Substitutions in an antibody Fv directed against SycN

A histidine on a helix near the amino terminus of SycN, a chaperone from Yersinia enterocolitica, marked the site examined here. Its ring can both pack against aromatic side chains and form hydrogen bonds, and the starting antibody used it in both ways. All structures were predicted, and every binding outcome was inferred from them rather than measured.

Target sequence: MSWIEPIISHFCQDLGVPTSSPLSPLIQLEMAQSGTLQLEQHGATLTLWLARSLAWHRCEDAMVKALTLTAAQKSGTLPLRAGWLGESQLVLFVSLDERSLTLPLLHQAFEQLLRLQQEVLAP

Starting Fv: VH: QVQLVQSGAEVKKPGASVKVSCKAFGYISDYSLSHWVRQAPGQGLEWVGWIFPYLDITNYAQKFQGRVTMTRDTSISTAYMELSRLRSDDTAVYYCARIDLLKENATGFQYWGQGTMVTVSS VL: DIQMTQSPSSVSASVGDRVTIACRASQSIYNFLNWYQQRPGKAPQLLIYAASKLQSGVPSRFSGSGSGTDFTLTINSLQPEDFATYYCQQVLSYPYTFGGGTKLEIK

A model of the two together, with the target as the first chain:
């Protein structure tokens, strides 16, 4: 509850984005190359959503790759998931338990989402 | 073992610029902040700003806005801080410090360079 | 800006003594407080992060406590190598700020 707000706020500041108190249950961060990061608080869960628009000719290959990579998850990684918004937005996401949230865990989640996006979109 | 090695001491006149380098040896995640902190002789520590090379973002203390530029060269694992329009009160030891954001101690400045003395005198 | 006030500014103590250094923030910083040791002529080194967590490689005679605005660093059996200046630092919000330092002199 109130104890996780400083963690989320610190995470946003590490990304160059100040926050106000109290935090919105949905926080949105725009990035030039990686698309949109959303942090959503719902119940005892914090979900990170990383969404990026793709050119139409890349969507089919990206979907196949995303399903393959998320099905083959390795030990020591978070359970990242993939989905689509409409026909052209790749959405990668992971849900974290607020009761065990730490600043390193939040950064690990974001870094893993970013790496997965890069891997999905690699030729 | 991680080691940060900074460029050597510099003597500058008021109005000049200085560029300090900080080269990393050993493994530090690319998902890390490079902070800069200075210490005037006999004084405490003052935060200057950081660069986040992974996302290509910088954040400078307002006191230094317009005079400081932080850059990186990832191919040689080196961060740079350039301070322009130097004044005598910029005389200090300038430290680089790194935070690996993926580690349990991500709120602390885990690694420090040895410091670079910058002396500004007429 | 969040101001950090350290006390005392200096202390003299003997090997084996217990020393306590205080740090106060001008507003709540929860547990976003670090402690550093700086030996003469050297860079600071991280001792304590998150107010109370001991950095790897730091001797267990060092401990940190507190939350909110009032924090302490304790050295439980002072050793000759503990002669240094100690700084607290808040990392809740930019600009990150340090306390004024506490110089520990060993008799």
């Amino acid at each position: 509850m109130s104890w996780i707000e400083p963690i989320i706020s610190h995470f946003c500041q590490d990304l160059g984005v100040p926050t106000s108190s109290p935090l919105s249950p949905l926080i949105q961060l725009e990035m030039a190359q990686s698309g949109t990061l959303q942090l959503e608080q719902h119940g005892a869960t914090l979900t990170l959503w990383l969404a990026r628009s793709l050119a139409w000719h890349r969507c089919e290959d990206a979907m196949v790759k995303a399903l393959t990579l998320t099905a083959a998850q390795k030990s020591g990684t978070l359970p990242l998931r993939a989905g689509w918004l409409g026909e052209s937005q790749l959405v990668l996401f992971v849900s974290l338990d607020e009761r065990s949230l730490t600043l390193p865990l939040l950064h690990q989640a974001f870094e893993q989402l970013l790496r997965l996006q890069q891997e999905v979109l690699a030729p | 073992q991680v080691q940060l090695v900074q460029s050597g001491a510099e003597v500058k006149k008021p109005g000049a610029s200085v560029k300090v380098s900080c080269k990393a040896f050993g493994y530090i995640s690319d998902y890390s902040l490079s902070h800069w902190v200075r210490q005037a002789p006999g004084q405490g520590l003052e935060w200057v700003g950081w660069i986040f090379p992974y996302l290509d973002i910088t954040n400078y203390a307002q006191k230094f806005q317009g005079r400081v530029t932080m850059t990186r060269d990832t191919s040689i694992s080196t961060a740079y801080m350039e301070l322009s329009r130097l004044r005598s009160d910029d005389t200090a030891v300038y430290y680089c410090a790194r935070i690996d954001l993926l580690k349990e101690n991500a709120t602390g400045f885990q690694y420090w360079g040895q410091g670079t003395m910058v002396t500004v005198s007429s | 800006d969040i101001q950090m006030t350290q006390s005392p500014s200096s202390v003299s103590a003997s090997v084996g003594d217990r020393v306590t250094i205080a740090c106060r923030a001008s507003q709540s910083i929860y547990n976003f407080l670090n402690w550093y040791q700086q030996r003469p002529g050297k860079a600071p080194q991280l001792l304590i992060y998150a107010a109370s967590k001991l950095q790897s490689g730091v001797p267990s005679r060092f401990s940190g406590s507190g939350s909110g605005t009032d924090f302490t660093l304790t050295i439980n059996s002072l050793q000759p190598e503990d002669f240094a200046t100690y700084y607290c630092q808040q990392v809740l919000s930019y600009p990150y700020t340090f306390g004024g330092g506490t110089k520990l002199e060993i008799k």

Antibody residues are labelled HC (heavy chain) or LC (light chain), and unlabelled residues belong to SycN. Numbering is sequential along each chain. Initially, the LC met Pro6, His10 and Gln13, while the HC covered Asp14 to Gly16 and the helix face from His107 to Leu114. Each candidate was built on, and compared with, the best design so far, called the template.

1. Histidine in place of both HC Leu101 and HC Leu102, with arginine in place of LC Phe32, ranked far worse. The leucines had lain against the His107 helix, and the phenylalanine against Pro6 and His10. No reliable binding orientation emerged, perhaps because both patches had lost nonpolar partners.

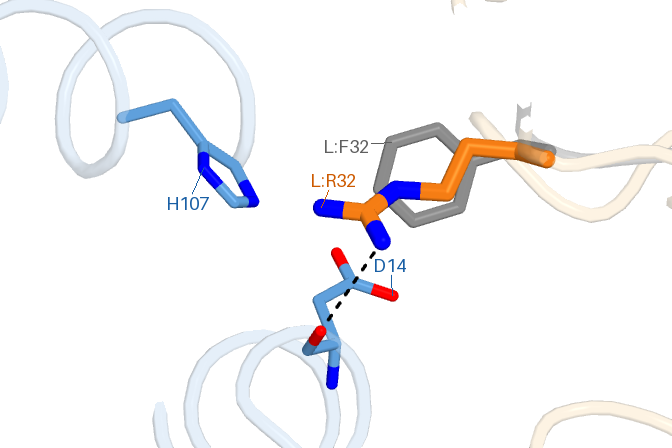
Arginine (orange) in place of LC Phe32 (gray), with target Asp14 and His107 (blue) and the old binder superimposed on the new pose. Dashes in these pictures mark polar contacts in a single prediction; only those that persist from model to model count as bonds in the text.

2. Lysine in place of HC Leu33, tryptophan in place of LC Phe32 and serine in place of LC Val91 scored far below the template. The leucine had grazed Asp14, and both LC residues had engaged His10. The new complex was too uncertain to reveal which substitution was responsible.

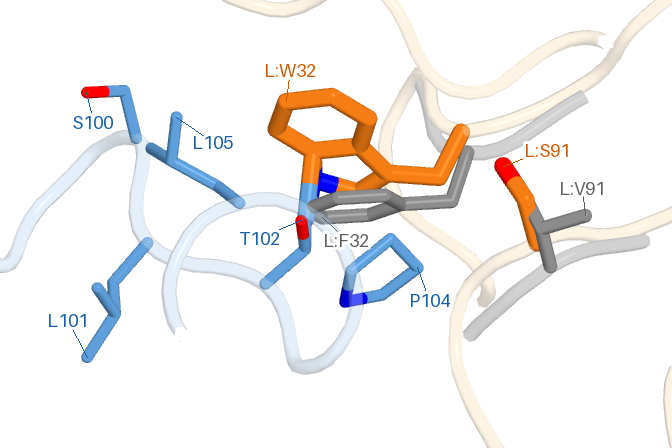
LC Trp32 and LC Ser91, with target Ser100, Leu101, Thr102, Pro104 and Leu105 and the old binder superimposed on the new pose.

3. Histidine in place of HC Phe52, with serine in place of both HC Lys103 and LC Val91, ranked slightly better and became the template. LC Ser91 kept the hydrogen bond to His10, which was made through the backbone. HC His52 gave up packing against Leu15, and two backbone bonds disappeared elsewhere. Possibly in compensation, HC Tyr54 bonded to Gln118 and LC Tyr94 settled against His10.

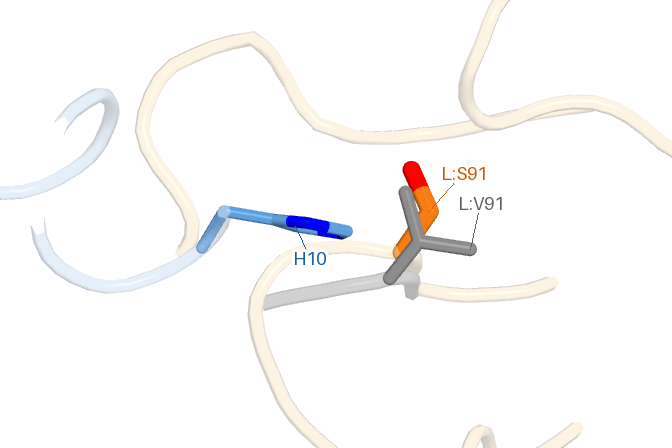
Serine in place of LC Val91, with target His10.

4. With lysine in place of HC His52, histidine in place of LC Leu92 and leucine in place of LC Tyr94, the candidate was predicted to bind more weakly. LC Leu94 still held Gln13 but lacked the tyrosine's packing against His10 and Asp14 and its hydrogen bond to Asp14. HC Tyr54 also released Leu114 and Gln118. These losses probably outweighed gains such as HC Lys52 reaching Leu15.

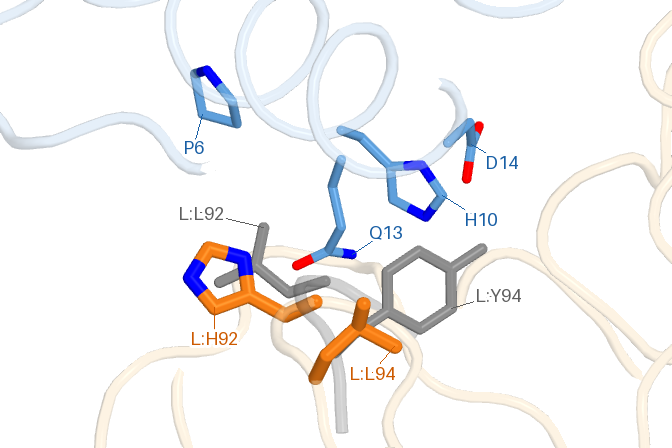
LC Leu94 and LC His92, with target Pro6, His10, Gln13 and Asp14.

5. Isoleucine in place of HC Leu33, lysine in place of HC Ile57 and glycine in place of HC Ser103 were together predicted to be harmless, but were not retained. HC Ile33 still rested against Asp14. HC Lys57 only brushed Leu15, but HC His52 and HC Leu55 now covered it, suggesting that neighbours could share this role.

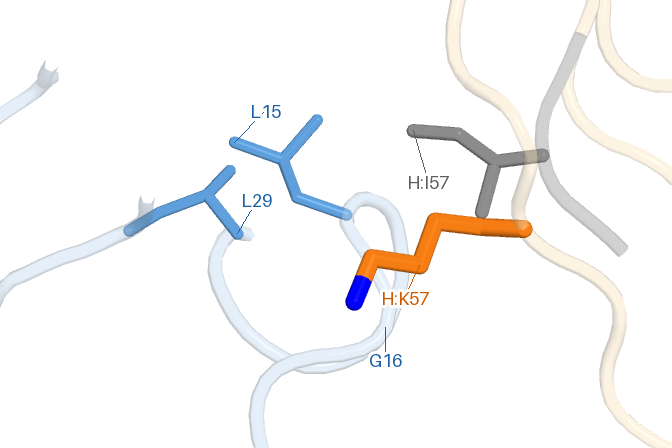
Lysine in place of HC Ile57, with target Leu15, Gly16 and Leu29.

6. Lysine in place of HC Tyr31, arginine in place of HC Leu33 and serine in place of LC Leu92 ranked far worse. The tyrosine had bonded to His107 and packed against His107, Phe110 and Glu111. Although Asp14 and Glu111 might seem inviting partners for positive charges, the antibody could no longer be placed reliably.

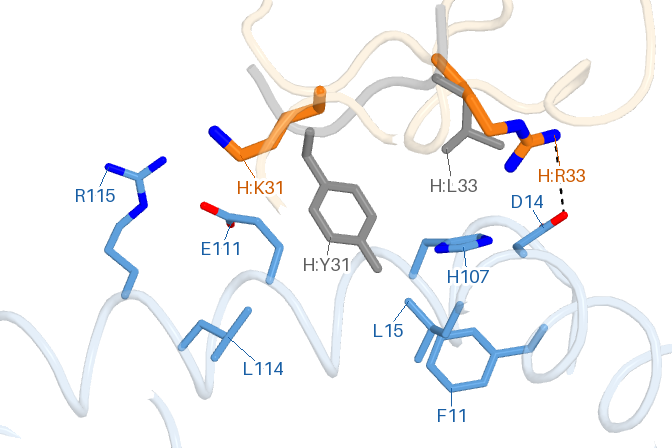
HC Lys31 and HC Arg33, with target residues including Asp14, His107 and Glu111.

7. With histidine in place of HC Tyr31, glutamine in place of HC Tyr54 and serine in place of LC Tyr94, the modelled interface deteriorated sharply. HC His31 preserved the old contacts, whereas HC Gln54 lost Leu114 and Gln118, and LC Ser94 kept only the backbone bond to Gln13. Removal of those latter rings was the likelier cause.

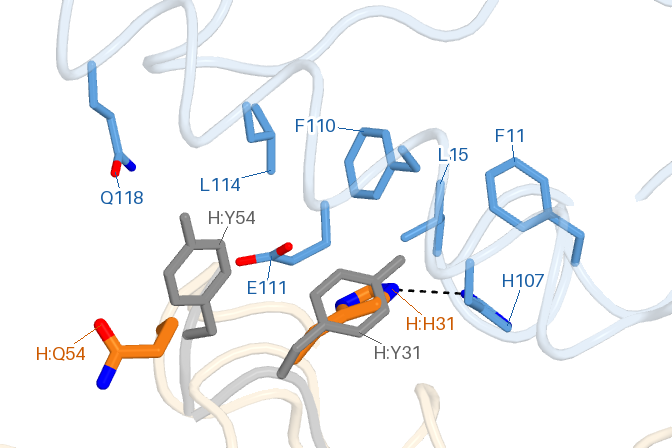
HC His31 and HC Gln54, with target residues including His107, Phe110, Leu114 and Gln118.

8. Leucine in place of HC Thr107, glutamate in place of LC Gln55 and valine in place of LC Ser91 scored about level with the template, which was kept. The larger HC Leu107 reached Leu103 as well as His10, without net benefit. LC Val91 made the same backbone bond as serine, and LC Glu55 lay outside the interface.

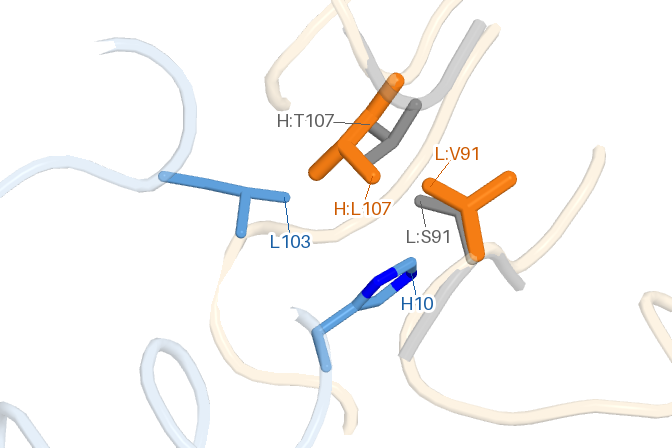
HC Leu107 and LC Val91, with target His10 and Leu103.

9. Histidine in place of both HC Tyr31 and HC Tyr54, with lysine in place of HC Trp50, was predicted to be very harmful. HC His31 now left His107 and Phe110 and bonded to Glu111 and Arg115, while HC His54 lost Leu114 and Gln118. HC Lys50 bonded to the Asp14 backbone, but new polar links apparently could not replace aromatic packing. HC Asp30 also approached the like-charged Glu111.

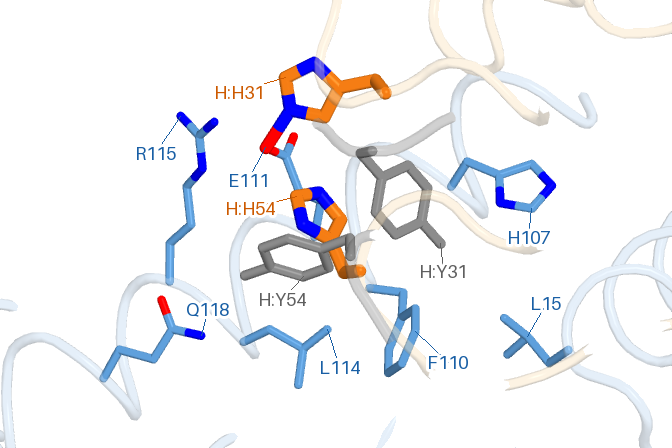
HC His31 and HC His54, with target residues including His107, Glu111, Leu114 and Arg115.

10. With leucine in place of HC Pro53, alanine in place of HC Gln110 and tryptophan in place of LC Phe32, the candidate was predicted to bind more tightly and became the template. The larger ring kept Pro6 and His10 and extended to the nonpolar Ile7 and Leu103. This offered one explanation, although the HC substitutions, neither in steady contact with SycN, could have altered loop shape.

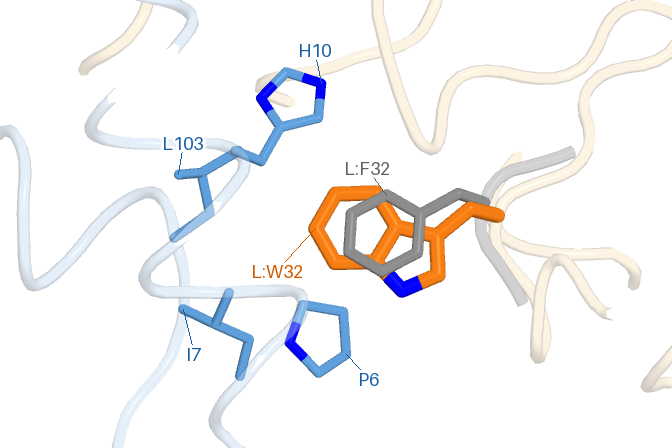
Tryptophan in place of LC Phe32, with target Pro6, Ile7, His10 and Leu103.

11. Threonine in place of both HC Ile28 and HC Ile99, with glutamate in place of LC Gln55, scored slightly above the template and was carried forward. None of these positions touched SycN consistently before or after, so the contacts did not explain the gain.

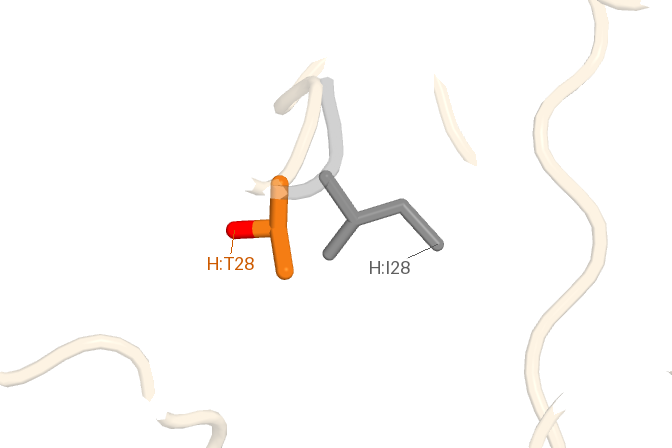
Threonine in place of HC Ile28, with no target residue near enough to draw.

12. Threonine in place of HC Asp30, phenylalanine in place of HC His52 and alanine in place of HC Gly108 left the ranking essentially unchanged, and the template stood. The salt bridge from HC Asp30 to Arg115 vanished, while HC Phe52 packed against Asp14 and Leu15. The effects may have cancelled, or both may have been small.

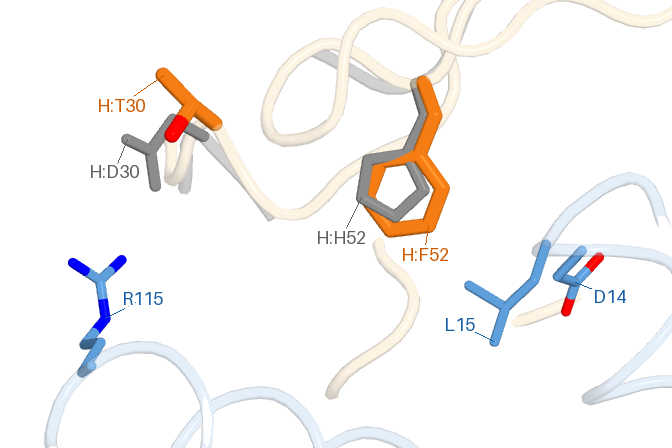
HC Phe52 and HC Thr30, with target Asp14, Leu15 and Arg115.

13. A candidate with threonine in place of HC Trp50, methionine in place of HC Ile57 and glutamine in place of HC Thr107 was predicted to bind much more weakly. The small threonine no longer reached Asp14, the methionine only skimmed Leu15, and the glutamine made no lasting contact. LC Tyr94 also lost packing against His10 and Asp14, suggesting that this whole region had loosened.

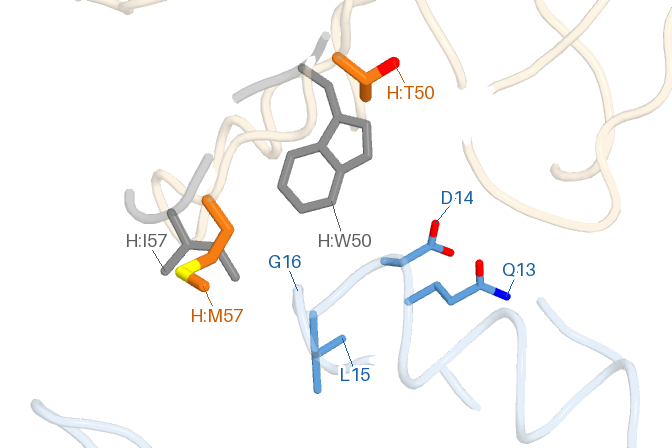
HC Met57 and HC Thr50, with target Gln13, Asp14, Leu15 and Gly16.

14. Phenylalanine in place of HC His52, threonine in place of HC Ala106 and glutamine in place of LC Glu55 ranked about the same and were not adopted. HC Phe52 added packing against Asp14 and Leu15, as did HC Thr106 against Leu103 and Pro104. LC Tyr96 stopped packing against His10, possibly offsetting these additions.

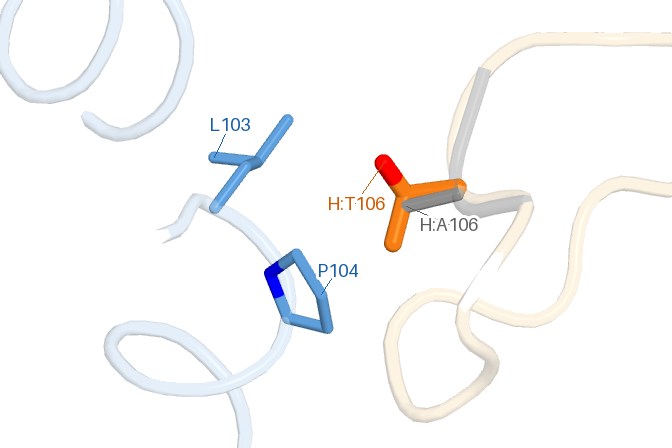
Threonine in place of HC Ala106, with target Leu103 and Pro104.

15. Glycine in place of HC Asp56, alanine in place of HC Gly108 and asparagine in place of LC Lys53 were predicted to be neutral, leaving the template unchanged. Neither the old nor the new residues engaged SycN steadily, which probably accounted for the tolerance.

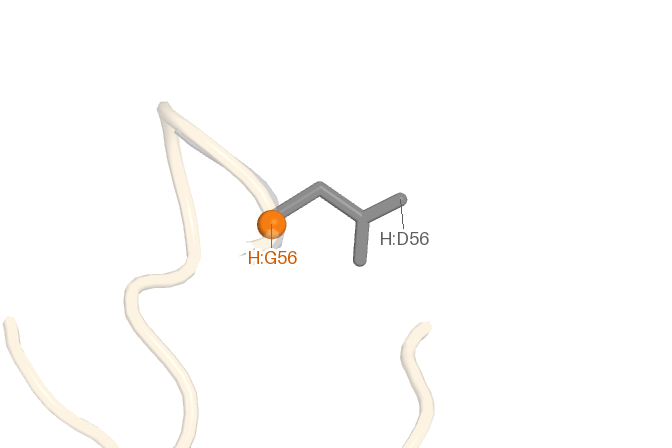
Glycine in place of HC Asp56, with no target residue near enough to draw.

16. With phenylalanine in place of both HC Tyr54 and LC Trp32, and glutamine in place of HC Ala110, the modelled interface held steady and the template remained. HC Phe54 lost the bond to Gln118 but still covered Leu114 and Arg115, suggesting that the ring mattered more than the hydroxyl. LC Phe32 gave up Ile7 and Leu103, casting doubt on tryptophan as the sole source of the gain in candidate 10.

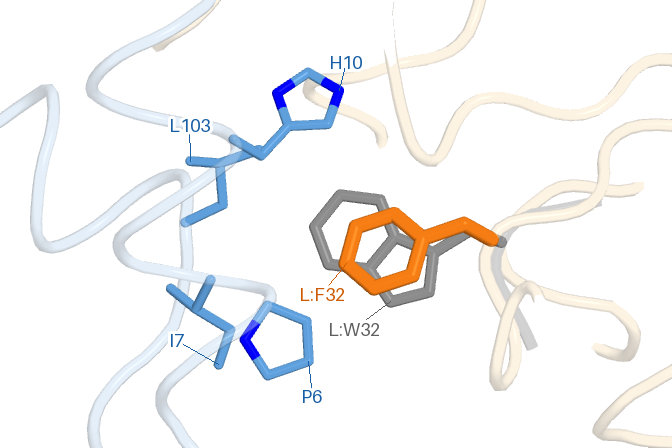
Phenylalanine in place of LC Trp32, with target Pro6, Ile7, His10 and Leu103.

17. Phenylalanine in place of both HC His52 and LC Trp32, with methionine in place of HC Leu102, scored about even with the template and did not replace it. Methionine, nonpolar like leucine, preserved the packing against His107, Gln108 and Glu111 and added a backbone bond to Gln108. HC Phe52 met Leu15, while LC Phe32 again covered only Pro6 and His10.

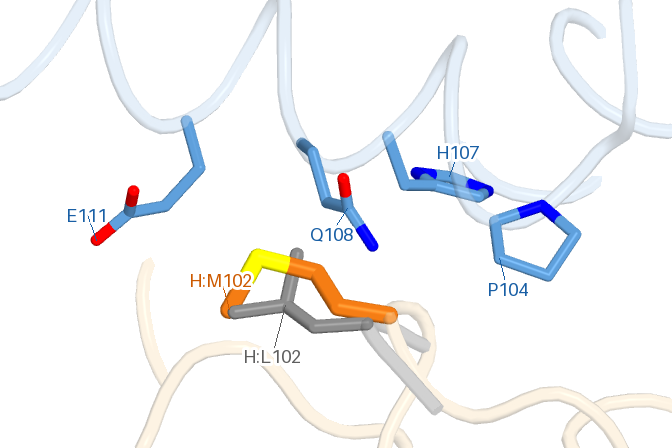
Methionine in place of HC Leu102, with target Pro104, His107, Gln108 and Glu111.

The best design was candidate 11, which ranked far better than the starting Fv and had a confidently predicted interface. It combined the substitutions of candidates 3, 10 and 11: Thr28, His52, Leu53, Thr99, Ser103 and Ala110 in the HC, and Trp32, Glu55 and Ser91 in the LC.

Final Fv: VH: QVQLVQSGAEVKKPGASVKVSCKAFGYTSDYSLSHWVRQAPGQGLEWVGWIHLYLDITNYAQKFQGRVTMTRDTSISTAYMELSRLRSDDTAVYYCARTDLLSENATGFAYWGQGTMVTVSS VL: DIQMTQSPSSVSASVGDRVTIACRASQSIYNWLNWYQQRPGKAPQLLIYAASKLESGVPSRFSGSGSGTDFTLTINSLQPEDFATYYCQQSLSYPYTFGGGTKLEIK

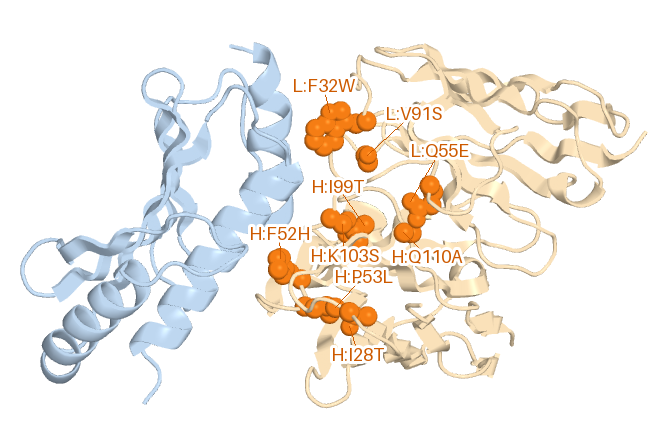
The final complex, with SycN pale blue, the Fv pale orange and side chains that differ from the start as orange spheres.

Against this target, the predictions favored aromatic side chains over both helices. Around His10, these were LC Tyr94, which also held Gln13 and Asp14, LC Tyr96, and tryptophan or phenylalanine at LC position 32, with LC Tyr30 beside Pro6. HC Trp50 covered Asp14, HC Tyr31 engaged His107, and tyrosine or phenylalanine at HC position 54 covered Leu114. Nonpolar side chains completed the interface: HC Leu101 and leucine or methionine at HC position 102 against His107, and HC Ile57 or a neighbour against Leu15. LC position 91 bonded through the backbone and accepted serine or valine.

The predictions disfavored combinations that replaced these rings or leucines with smaller, polar or charged residues, and those that put a positive charge at HC position 33. Because substitutions always came in groups, these preferences remained inferences about individual positions.